Student: What is the target, and where does the nanobody sit?

Tutor: It is a phosphopantetheine-binding protein from Burkholderiales, possibly just one domain. The site is a largely helical, acidic surface with some exposed hydrophobic side chains. All structures here are computed, and outcomes reflect predicted interface quality rather than measured affinity.

Student: I'll number each chain sequentially, without an antibody scheme.

The target is: MNTNAFDPKGLSSEEISLEIQDWLVRHIGDLLSLPVDKVPVDAPFDRYGLDSAAAVGMIGDLGDWLGKTLEPTLPYDYPTAQQLADHLAAVIADAPVHSESPALSTT

The starting nanobody, the current lead, is: QVQLVESGGGLVQPGGSLRLSCAASGFRIRLYLLAWFRQAPGKEREGVSWLYTLSDETTYVDSVKDRFTISRHNANNTVYLQMNMLKPEDTAIYYCAAGRRKPFAREPEDYKYWGQGTQVTVSS

What does R28T+E57K do?

Tutor: It is predicted to weaken binding greatly. Binder Arg28 in CDR1 forms a salt bridge with target Glu15 and contacts Gly10 and Leu11, while binder Glu57 in CDR2 lies near the like-charged target Asp37. Lysine might relieve that repulsion, but the mutant has no reliable pose, and neither mutation can be blamed alone.

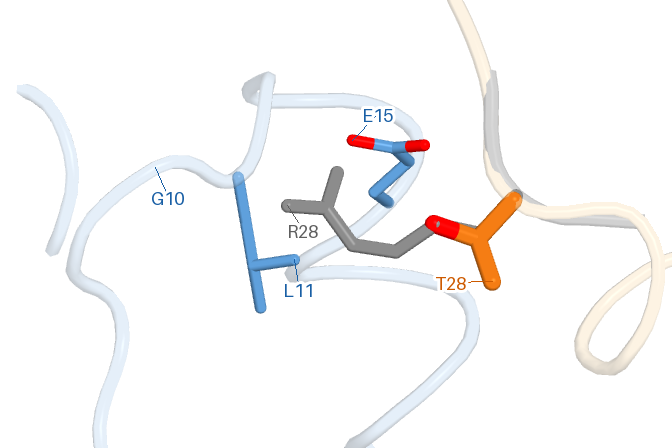
R28T is laid onto the earlier pose near target Gly10, Leu11 and Glu15, with the old side chain gray, the new orange and target residues blue. These views use one predicted model apiece and draw its polar contacts as dashes; a bond that most other predictions lack is treated as absent in the text.

Student: And R28S+R101K?

Tutor: Computed binding drops sharply. Binder Arg101 in CDR3 pairs with target Asp22, and its backbone hydrogen-bonds to Gln21. Lysine keeps the charge, whereas serine at 28 gives it up, but no dependable pose shows which matters.

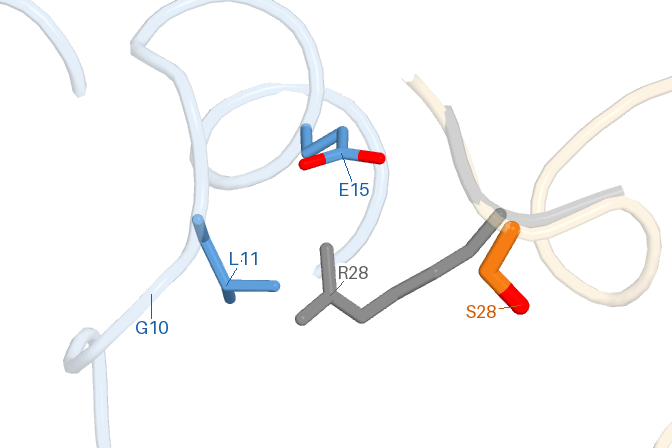
R28S is laid onto the earlier pose beside target Gly10, Leu11 and Glu15.

Student: How about L31I+L54M?

Tutor: Predicted binding is much weaker. Binder Leu31 rests against target Glu15, Leu18 and Glu19, and Leu54 against Asp22, Val25 and Val36. Both replacements remain hydrophobic, so shape may matter, though their placement is uncertain.

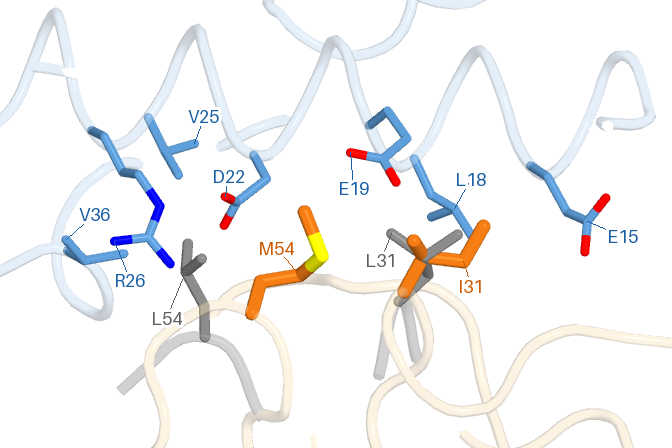
L31I and L54M appear with target Glu15, Leu18, Glu19, Asp22, Val25 and Val36.

Student: What about R101H?

Tutor: The predicted effect is strongly negative. Histidine is shorter and mostly uncharged, so it probably forfeits the salt bridge to target Asp22, which this design may depend on. No convincing pose emerges.

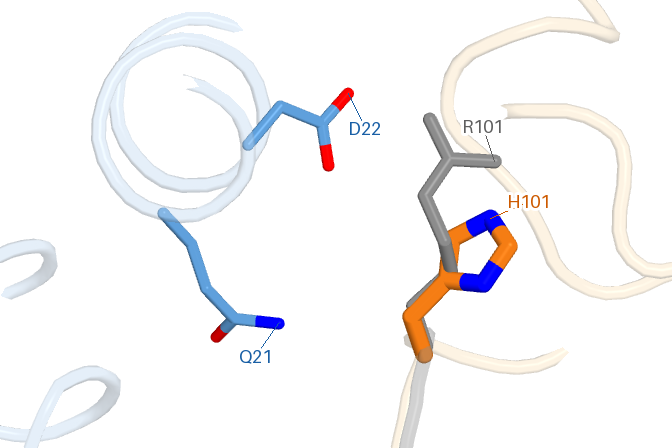
R101H is laid onto the earlier pose near target Gln21 and Asp22.

Student: And R100H?

Tutor: It is predicted to be highly deleterious, with no trustworthy pose. Binder Arg100 lies along target Leu18 and Gln82, hydrogen-bonds to Ser17 and pairs with Asp86. Histidine likely lacks the reach and charge to do all that.

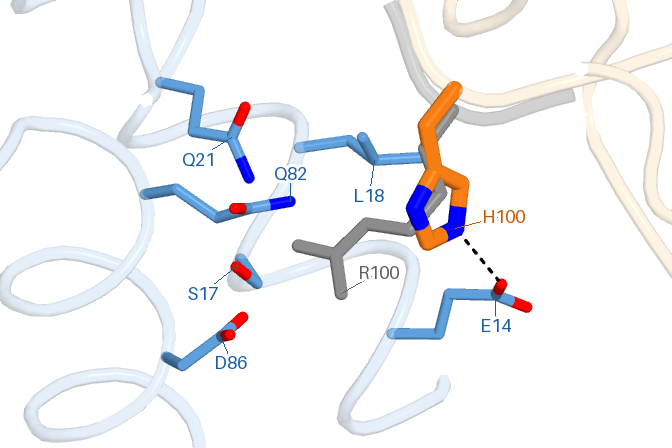
R100H is shown with target Ser17, Leu18, Gln82 and Asp86.

Student: What does L31I+Y32Q do?

Tutor: Computed binding falls steeply, and the pose is unresolved. Binder Tyr32 hydrogen-bonds to target Glu14 and, like Leu31, covers Leu18. Losing the ring while reshaping its neighbor may spoil that packing.

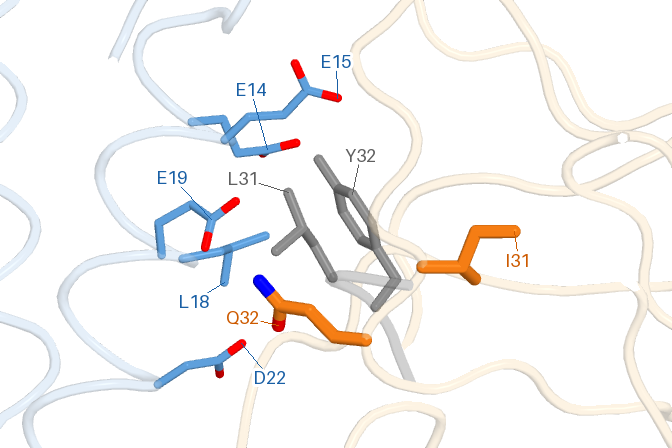
L31I and Y32Q are laid onto the earlier pose near target Glu14, Glu15, Leu18 and Glu19.

Student: And L31P+R100Y?

Tutor: Predicted binding is far weaker, without a credible pose. Both original residues contact target Leu18. Proline could distort CDR1, and tyrosine cannot form a salt bridge with target Asp86.

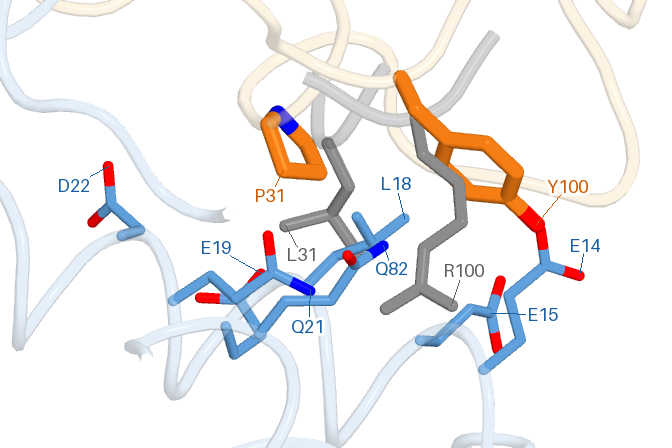
L31P and R100Y appear with target Glu15, Leu18, Glu19 and Gln82.

Student: How does R30P+Y52E fare?

Tutor: It is predicted to weaken binding severely. Proline removes binder Arg30's salt bridge to target Glu19, and glutamate puts negative charge where Tyr52 leans on target Asp37. Either could hurt, but the complex is too uncertain to tell.

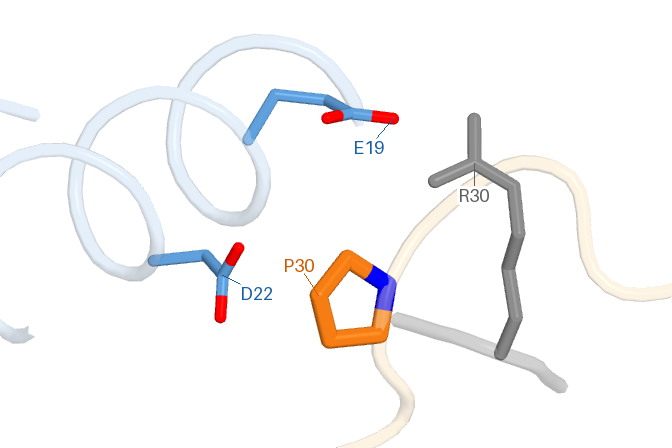
R30P is shown with target Glu19 and Asp22.

Student: And Y52W+R100Y?

Tutor: The predicted effect is very negative, again with no settled pose. Tryptophan adds bulk beside target Asp37, although losing binder Arg100 could suffice, judging from R100H.

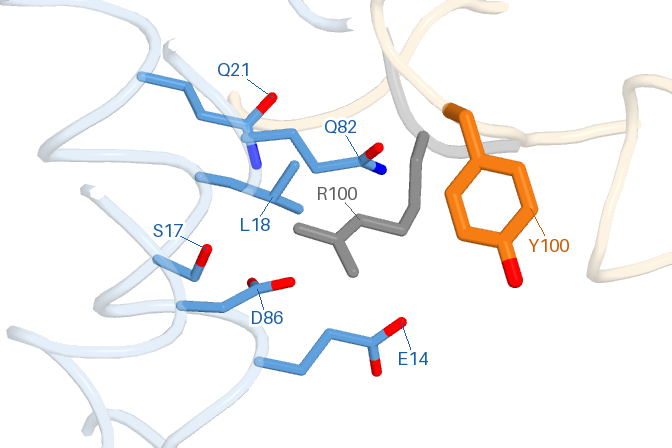
R100Y is shown with target Ser17, Leu18, Gln82 and Asp86.

Student: What about F27T+F104G?

Tutor: This is predicted to strengthen binding, and it becomes the current lead. Binder Phe27 only grazes target Glu15, whereas threonine's hydroxyl can supply the new hydrogen bond to it. Phe104 brushes target Lys38, and glycine makes no lasting contact. Binder Arg100 gains a hydrogen bond and packing with target Gln21, while Arg28 gains a salt bridge to Glu19 but loses Gly10, Leu11 and its backbone bond to Glu15. The mutations' separate contributions are unknown.

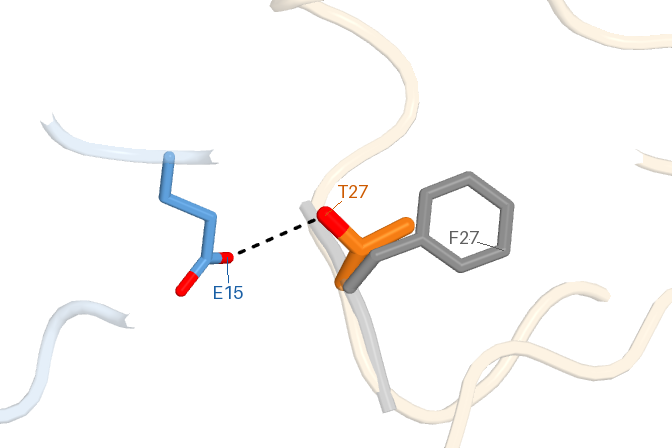
F27T is shown beside target Glu15.

Student: What does Y52M do to that lead?

Tutor: Computed binding goes down. Methionine still touches target Asp37, and binder Ser55 gains a hydrogen bond there, but Arg100 and Arg101 lose hold of target Gln21. The aromatic ring may help position CDR3.

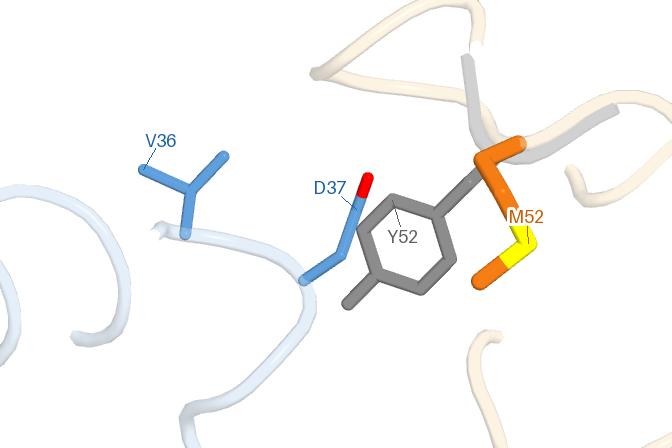
Y52M appears with target Val36 and Asp37.

Student: And L33D?

Tutor: It is predicted to be neutral, so the current lead stays. Neither residue at this CDR1 position steadily touches the target. Binder Tyr52 loses contact with target Asp37, and Pro103 with Lys38, at no evident cost.

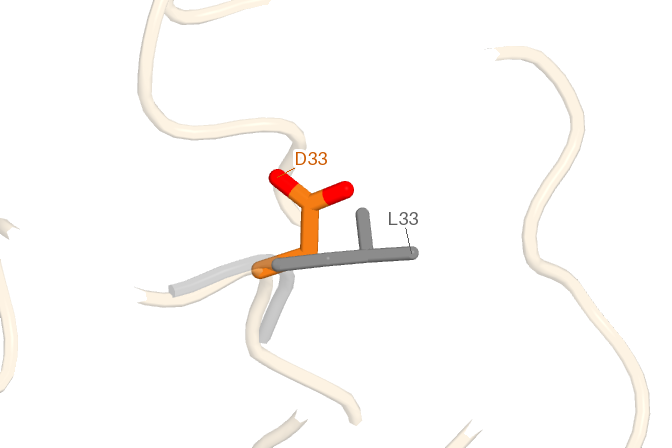
L33D is shown with no target residue close enough to draw.

Student: How about R28K+R101H?

Tutor: Predicted binding is stronger, making this the current lead. Binder Lys28 only skims target Glu15, giving up arginine's salt bridges to Glu15 and Glu19. His101 keeps the backbone bond to target Gln21 and replaces the Asp22 salt bridge with a hydrogen bond. Binder Leu54 gains a backbone bond to target Arg26. These contacts hardly explain the gain. Since R101H alone fares badly in the starting design, its effect apparently depends on the surrounding mutations.

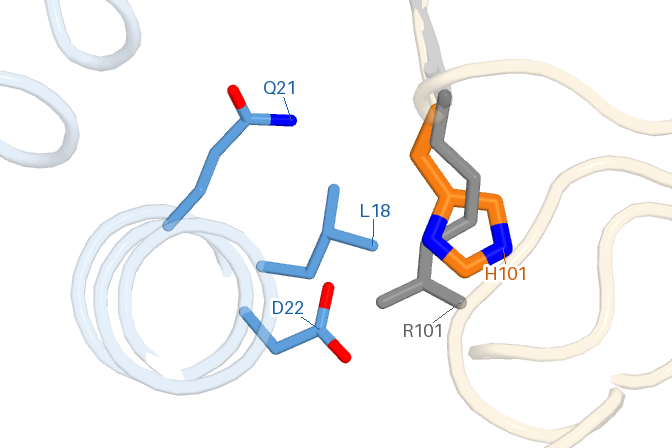
R101H is shown with target Leu18, Gln21 and Asp22.

Student: And L33D on this lead?

Tutor: Here it is predicted to be beneficial, and it is kept. Binder Asp33 still makes no steady target contact, so the effect is probably indirect. Binder Ser55 gains a hydrogen bond to target Asp37, and His101 packs there as Tyr52 lets go. Binder Pro103 replaces Lys102 against target Val41, and His101 loses its bond to Asp22.

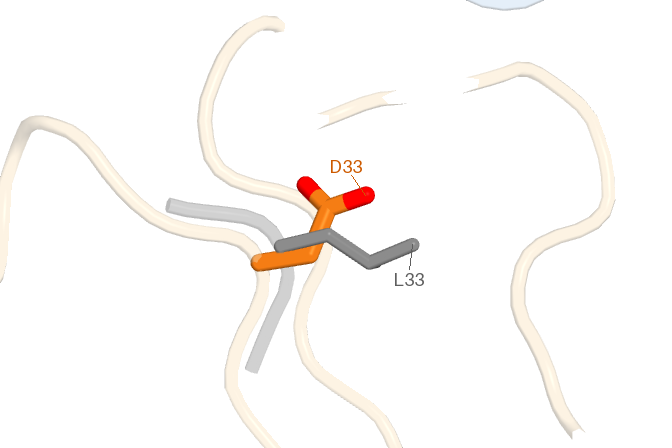
L33D appears with no target residue near enough to draw.

Student: What does L31F+P103Y do?

Tutor: Computed binding goes down sharply. Binder Phe31 keeps leucine's partners, but Tyr103 trades proline's contacts with target Asp37 and Val41 for Lys38 and Pro40. His101 gains a bond to the backbone of target Val36. The bulkier rings may fit less well.

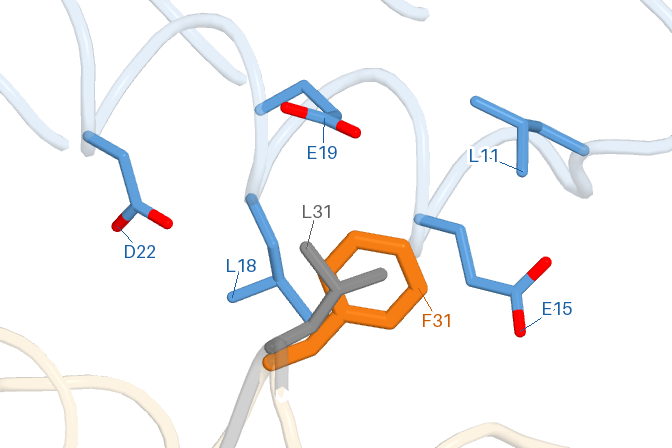
L31F is shown with target Leu11, Glu15, Leu18, Glu19 and Asp22.

Student: And L31F alone?

Tutor: The predicted effect is negative, though less so, suggesting that P103Y adds to the pair's loss. Phenylalanine retains target Glu15, Leu18 and Glu19 and also reaches Leu11. The contacts don't explain the decline, but leucine may simply fit better.

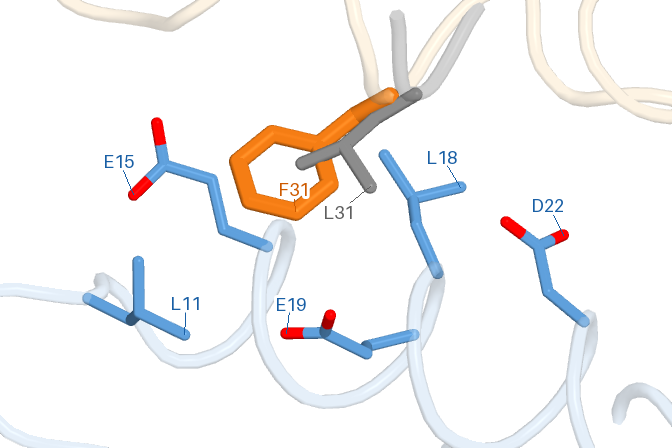
L31F alone appears with target Leu11, Glu15, Leu18, Glu19 and Asp22.

Student: Which design is best overall?

Tutor: The one carrying F27T+R28K+L33D+R101H+F104G, with a confidently modelled interface and much stronger predicted binding than the start.

Its sequence is: QVQLVESGGGLVQPGGSLRLSCAASGTKIRLYDLAWFRQAPGKEREGVSWLYTLSDETTYVDSVKDRFTISRHNANNTVYLQMNMLKPEDTAIYYCAAGRHKPGAREPEDYKYWGQGTQVTVSS

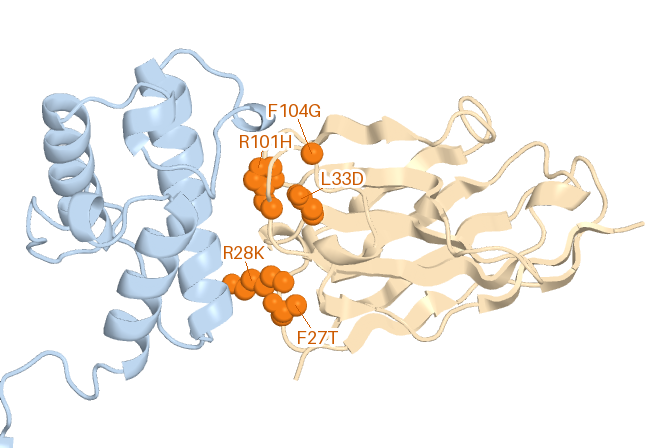
The final complex shows the target in pale blue, the binder in pale orange and side chains that differ from the start as orange spheres.

Student: So what does this target want from a binder?

Tutor: The predictions favor hydrophobic packing surrounded by partners for its acids. Binder Leu31, Tyr32 and Arg100 cover target Leu18, while Leu54 meets Val25 and Val36, and compact Pro103 meets Val41. Binder Arg100, Arg30 and Lys112 supply positive charge for target Asp86, Glu19 and Glu14 respectively. Hydroxyl-bearing Thr27 bonds to target Glu15, Ser55 to Asp37, and Tyr32 and Tyr113 to Glu14. Binder Arg100 and the backbone of His101 hold target Gln21.

The predictions argue against replacing binder Arg100, enlarging Leu31 to phenylalanine or putting methionine at 52, and probably against tyrosine at 103. They do not demand every possible salt bridge: histidine at 101, like aspartate at 33, is favored only in a suitable background.